The target is a peptidase S24/S26A/S26B/S26C domain-containing protein from Pseudoalteromonas.

Target sequence: MALIISNFNKLNNYADLPSGVSGLIEKNKDATFYGIASGRSMEGVGIFDGDLLLIDRSARVRQGDVIVVVYNGQFVCKIADLKNNQLVSASDDYPPVKIKESDEYNLEGVVTSSVRMHRGSVKGTL

Starting binder: NKKRRRRAKKLRRMIKKIIEILRMLGLDEKILEEFEEMAEEVGYDIELLAEAIEYILETANENGIPMVAVYAH

Predicted starting complex, target first:
Amino acid sequence: MALIISNFNKLNNYADLPSGVSGLIEKNKDATFYGIASGRSMEGVGIFDGDLLLIDRSARVRQGDVIVVVYNGQFVCKIADLKNNQLVSASDDYPPVKIKESDEYNLEGVVTSSVRMHRGSVKGTL
Amino acid sequence: NKKRRRRAKKLRRMIKKIIEILRMLGLDEKILEEFEEMAEEVGYDIELLAEAIEYILETANENGIPMVAVYAH
Repeated sequence: MALIISNFNKLNNYADLPSGVSGLIEKNKDATFYGIASGRSMEGVGIFDGDLLLIDRSARVRQGDVIVVVYNGQFVCKIADLKNNQLVSASDDYPPVKIKESDEYNLEGVVTSSVRMHRGSVKGTL
Repeated sequence: NKKRRRRAKKLRRMIKKIIEILRMLGLDEKILEEFEEMAEEVGYDIELLAEAIEYILETANENGIPMVAVYAH
């Protein structure tokens, strides 16, 4: 099914939005920090190398959330598979890790959204 | 060799993306210009590019924009 927006003249000005795009994606500013994604193994969840990640330290982890944990002094992405009591790697190179085996993985927050900046990104390919 | 050049290009692109994001988040333009000059001066030296990224992220944190590199494993 295709949804077509055919009445372009009815679009309001951007300034009519209550808080703009930032209000849509950044709800807990005091508990939010930013990430810059490095690597390609999270592409299956729509996160690409160089994407901005919004990470909420106060969010409760839910099934299937992309989370950020600290492992060996590095921030890494994992997918929470609470139904199977495990953390799933974004890469096929790493097997799932059982949560009780994840004592070395300290939760830092939930990735609530990501932002990809397109302008200037194709320069090296053209 | 081609592998090191590709890695250096990736790091240079990452620096450019970080600078753009920090500009949008409101970091002082004078600081951002210094980052840009540093990145040009470093060129394609992989080790210095990695150090530049760490410096940029540390400076952003000191200026109230908490940002970290997040690795996909």

All structures and binding outcomes here are computed predictions, and none has been measured.

## Mutant 1: Y71M

Carrying Y71M, the complex is predicted to be about as stable as with the starting binder, which remains the reference. On the binder's strand, methionine keeps tyrosine's packing against target S38 and Q74 and adds V76. The backbone hydrogen bonds to target F75 and C77 persist, so the ring seems dispensable.

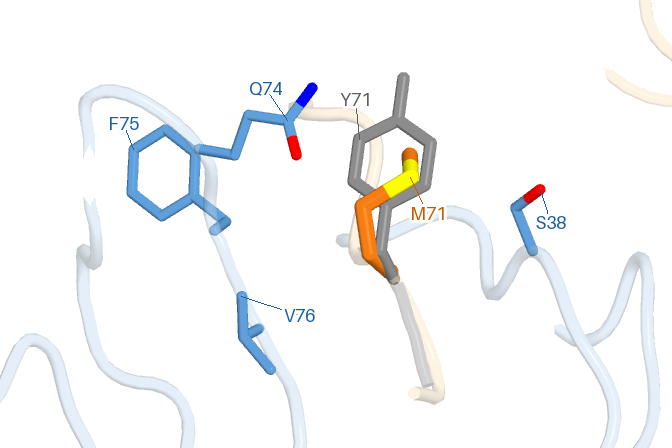
Y71M beside target S38, Q74, F75 and V76, with the old side chain gray, the new one orange and target residues blue. Only one of the repeated predictions is pictured each time, with dashes for its possible hydrogen bonds; only those that persist from model to model count as bonds in the text.

## Mutant 2: I65T and Y71R

This variant is predicted to bind far worse than the reference. The model cannot place it reliably, so there are no new contacts to read. Threonine shortens a hydrophobic loop residue that lay against target Y34, and arginine puts a charge on the strand. Either could be responsible.

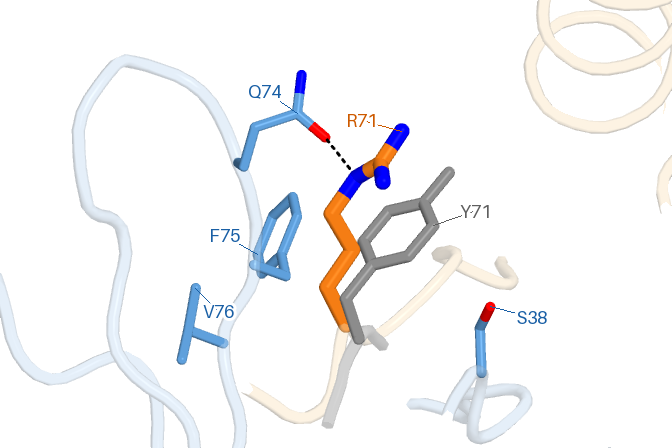
Y71R with target S38, Q74, F75 and V76.

## Mutant 3: A72S

For A72S, the binding prediction is essentially unchanged. Alanine sits near the strand's end, against target G39, S41 and M42. Serine adds hydrogen bonds to target S38 and S41 but loses the G39 contact. The new bonds may merely repay the cost of taking a hydroxyl out of water.

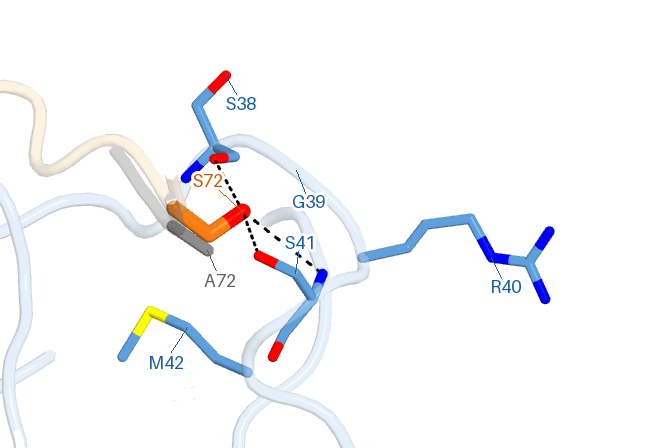
A72S beside target S38 through M42.

## Mutant 4: K10L and A72S

Together, K10L and A72S underperform the reference in predicted binding. The helix residue K10 only grazed target G39 and D49. Leucine makes no lasting contact, and binder M14 leaves target S38. Since A72S alone was neutral, K10L is the likelier cause, perhaps because leucine offers nothing to this polar patch.

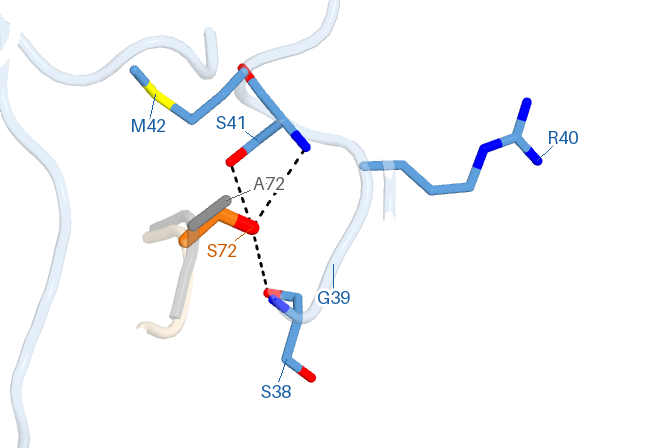
A72S, from the double mutant, beside target S38 through M42.

## Mutant 5: M67F and Y71H

With M67F and Y71H, the modelled complex appears as stable as the reference. Phenylalanine extends the strand's packing from target Y34 to G35, I36 and L52. Histidine keeps the backbone bonds and the target Q74 contact but loses S38. The broader packing brings no net gain, and neither substitution is kept.

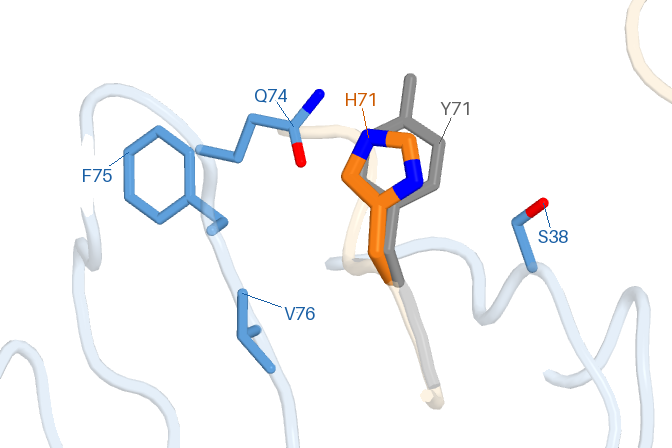
Y71H with target S38, Q74, F75 and V76.

## Mutant 6: L25I and M67E

The L25I/M67E variant is expected to bind far worse, and it has no trustworthy pose. Both original residues rested on target Y34, one from the helix and one from the strand. A charge or a differently branched side chain could disturb that hydrophobic cluster, but the effects cannot be separated.

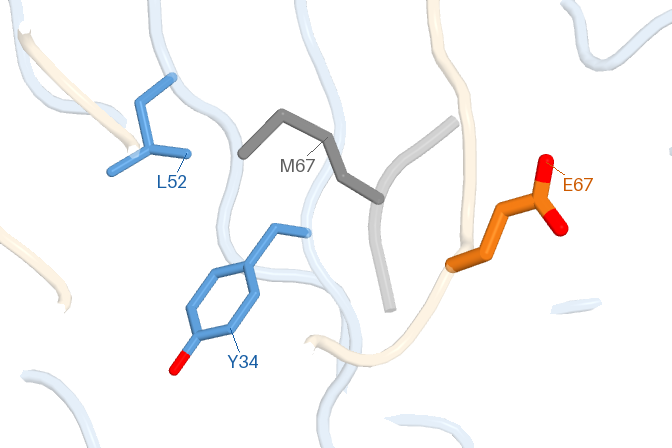
M67E near target Y34 and L52, with the variant laid onto the earlier design's pose.

## Mutant 7: K10Y and Y71H

For K10Y with Y71H, predicted binding improves, making this the new reference. Where lysine scarcely reached the target, tyrosine hydrogen-bonds to S38 and D49 and packs against D49. Binder K17 also gains a salt bridge to that aspartate. H71 behaves as in mutant 5, so tyrosine is the more plausible contributor, although it is not tested alone.

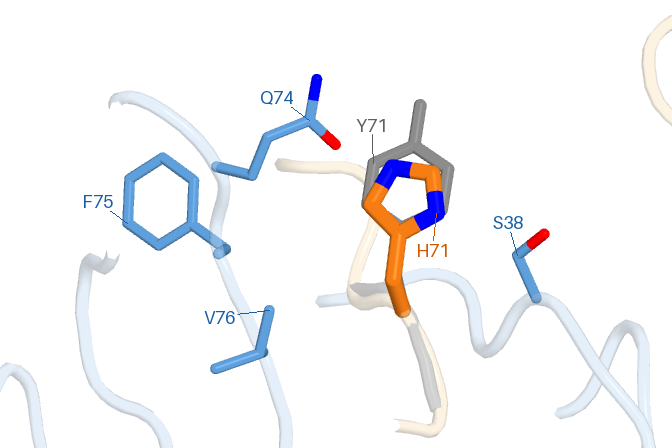
Y71H, here paired with K10Y, beside target S38, Q74, F75 and V76.

## Mutant 8: K17Q and V68L

This pair falls short of the reference in the prediction. On the helix, glutamine gives up lysine's salt bridge and hydrogen bond to target D49, contacting I36 and G50 instead. On the strand, leucine retains valine's packing against target F33 and F75. The lost charge pair may explain the drop, though leucine's bulk could also matter.

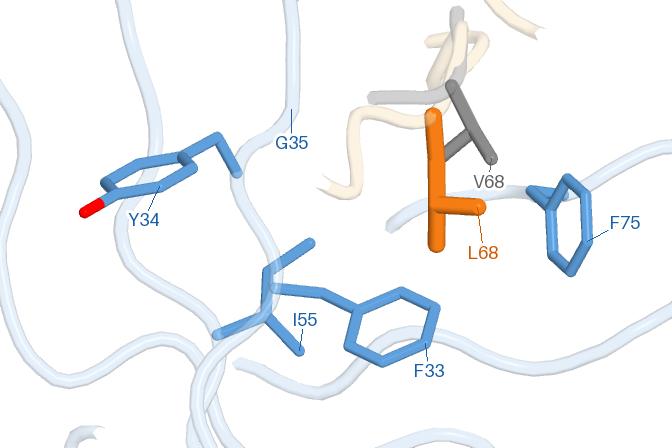
V68L among target F33, Y34, G35, I55 and F75.

## Mutant 9: I21W

Carrying I21W, the complex is predicted to be more stable, and this mutant becomes the reference. Isoleucine reached only target L52 from the helix. Tryptophan covers L52, V115, R116 and M117 and hydrogen-bonds to the G50 backbone, while binder E20 now meets target M117. The indole seems to suit this site by combining a broad nonpolar face with a hydrogen-bond donor.

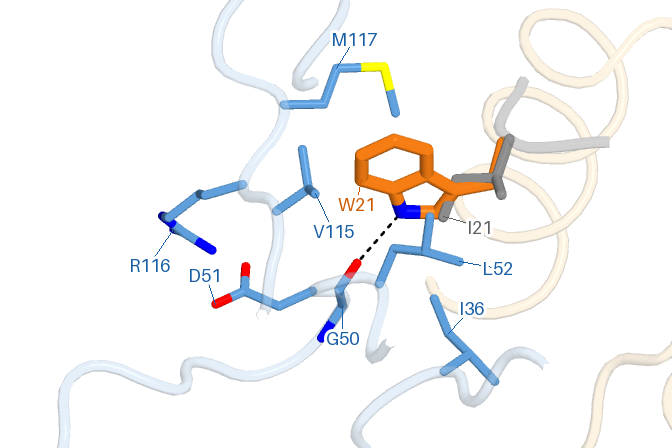
I21W with target G50, L52, V115, R116 and M117.

## Mutant 10: Y10W and V68F

The Y10W/V68F variant binds far worse, according to the model. Tryptophan still bonds to target D49 but loses tyrosine's hydrogen bond to S38. Phenylalanine keeps valine's partners, though it might crowd target F33 and F75. Binder R13 also approaches the like charge of target K123. These modest changes do not clearly explain so large a drop.

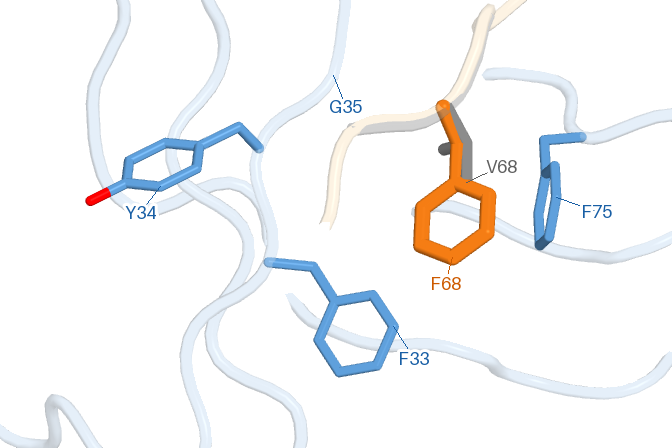
V68F beside target F33, Y34, G35 and F75.

## Mutant 11: V68I and H71S

For V68I with H71S, computed binding is about level with the reference, which stays. Isoleucine adds target I55 to valine's contacts. Serine loses histidine's packing against target Q74 but keeps the backbone bonds to F75 and C77, again suggesting that position 71 works mainly through its main chain.

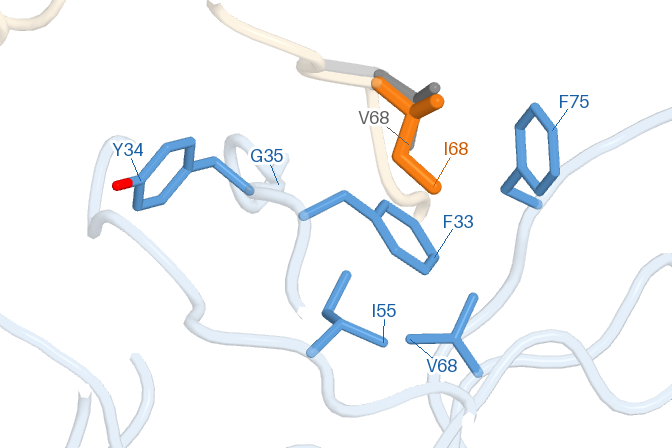
V68I among target F33, Y34, I55, V68 and F75.

## Mutant 12: E20T

E20T matches the reference in predicted binding and is not kept. Threonine touches target M117 from the helix just as glutamate did, so this contact apparently needs neither length nor charge.

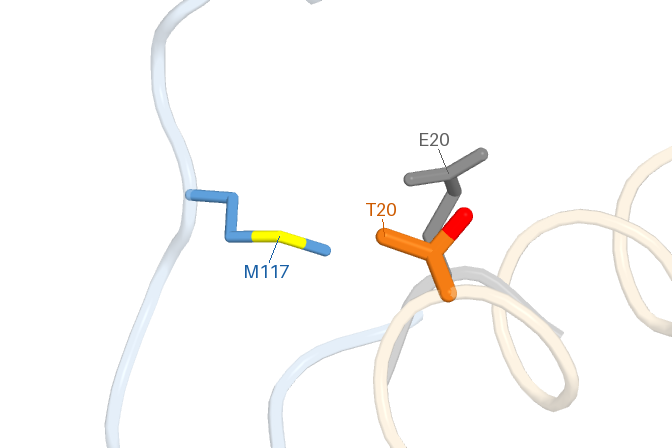
E20T next to target M117.

## Mutant 13: L25V and A72K

With L25V and A72K, the modelled complex appears less stable. The shorter valine hardly reaches target Y34. Lysine loses alanine's contacts with target G39 and S41, and neighbouring binder H71 loses its backbone bond to target C77. A long side chain may fit poorly against this loop, but either substitution could account for the decline.

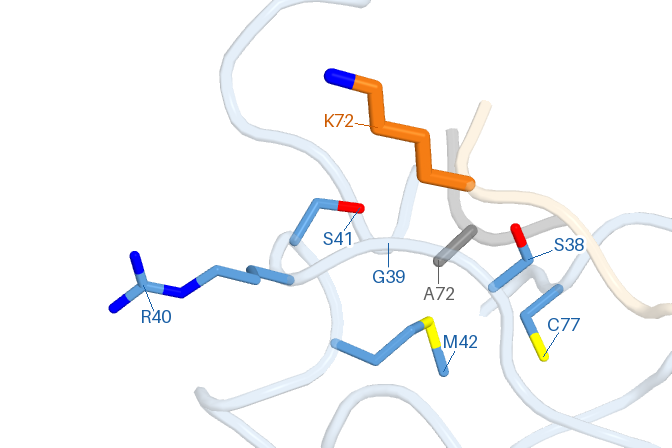
A72K with target S38 through M42 and C77.

## Mutant 14: Y10L and V68Q

This variant is expected to bind worse than the reference. Leucine loses tyrosine's hydrogen bonds to target S38 and D49, and a new salt bridge from binder R13 to D49 apparently does not compensate. Glutamine preserves valine's contacts. The result echoes mutant 4 and points toward position 10, without clearing V68Q.

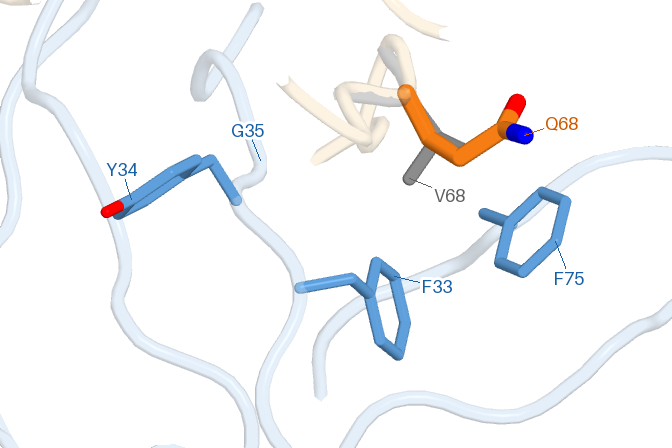
V68Q beside target F33, Y34, G35 and F75.

## Mutant 15: A69V and H73N

For A69V with H73N, the binding prediction improves, and both enter the reference. On the strand, valine packs against target I36, which alanine only brushed. The terminal asparagine keeps hydrogen bonds to target S41 and K78 but gives up S89 and V76, while binder A72 gains backbone bonds to target R40 and S41. Better hydrophobic filling is a plausible explanation, but neither substitution is isolated.

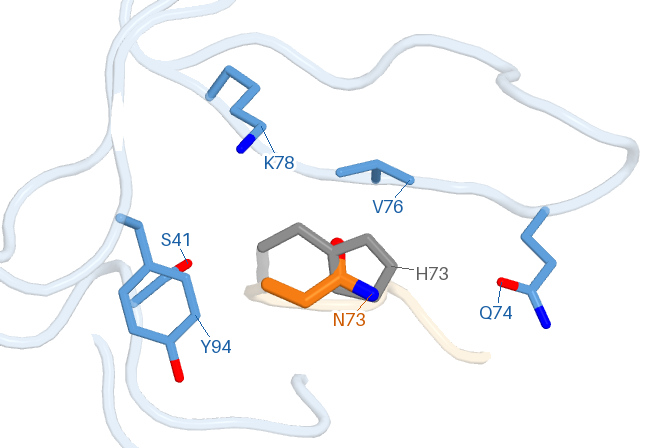
H73N with target S41, Q74, V76, K78 and Y94.

## Mutant 16: R13Y and V68E

R13Y with V68E is predicted to match the reference and is not kept. Arginine had no stable contact, whereas tyrosine hydrogen-bonds from the helix to target D49. Glutamate retains valine's backbone bonds and packing against target F33 and F75. Either the position tolerates a charge, or tyrosine offsets its cost.

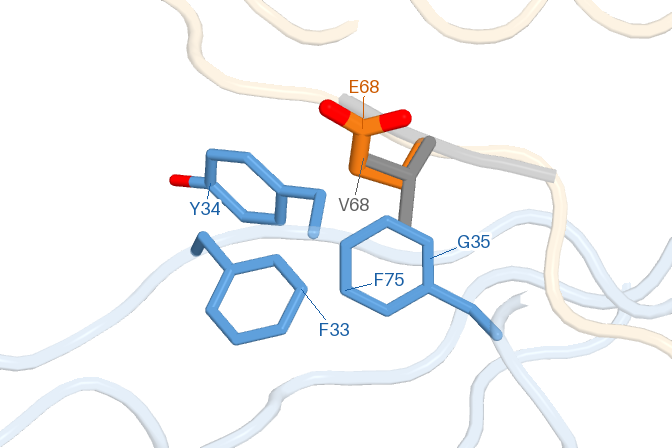
V68E beside target F33, Y34, G35 and F75.

## What the predictions favor

The best design is mutant 15, carrying K10Y, I21W, A69V, Y71H and H73N. It is predicted to bind far better than the start, with a confidently modelled interface.

Final binder: NKKRRRRAKYLRRMIKKIIEWLRMLGLDEKILEEFEEMAEEVGYDIELLAEAIEYILETANENGIPMVVVHAN

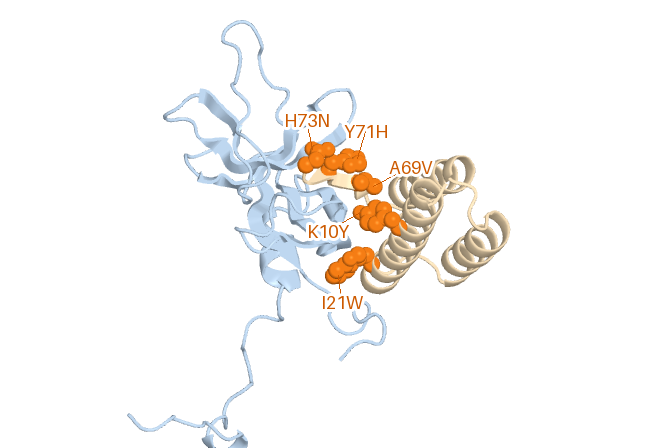
The final complex, with the target pale blue, the binder pale orange and side chains that differ from the start as orange spheres.

The predictions favor a binder strand that pairs through its backbone with target Y34, I36 and S38 on one side and F75 and C77 on the other. Binder V70, never varied, packs centrally. Valine at 69 covers target I36, position 71 accepts several uncharged residues, and 72 seems best kept small. Valine is a safe choice at 68, where every alternative was tested with another substitution.

On the helix, the best-supported preference is tryptophan at 21, against target L52 and V115 through M117. Tyrosine at 10 and lysine at 17 appear to suit the polar patch around target D49, while position 20 tolerates threonine.

The models argue against leucine at 10, bulky rings at 10 and 68 as in Y10W/V68F, and weakening the hydrophobic cluster that binder L25, I65 and M67 form around target Y34. These cautions all come from paired substitutions, so individual blame remains uncertain.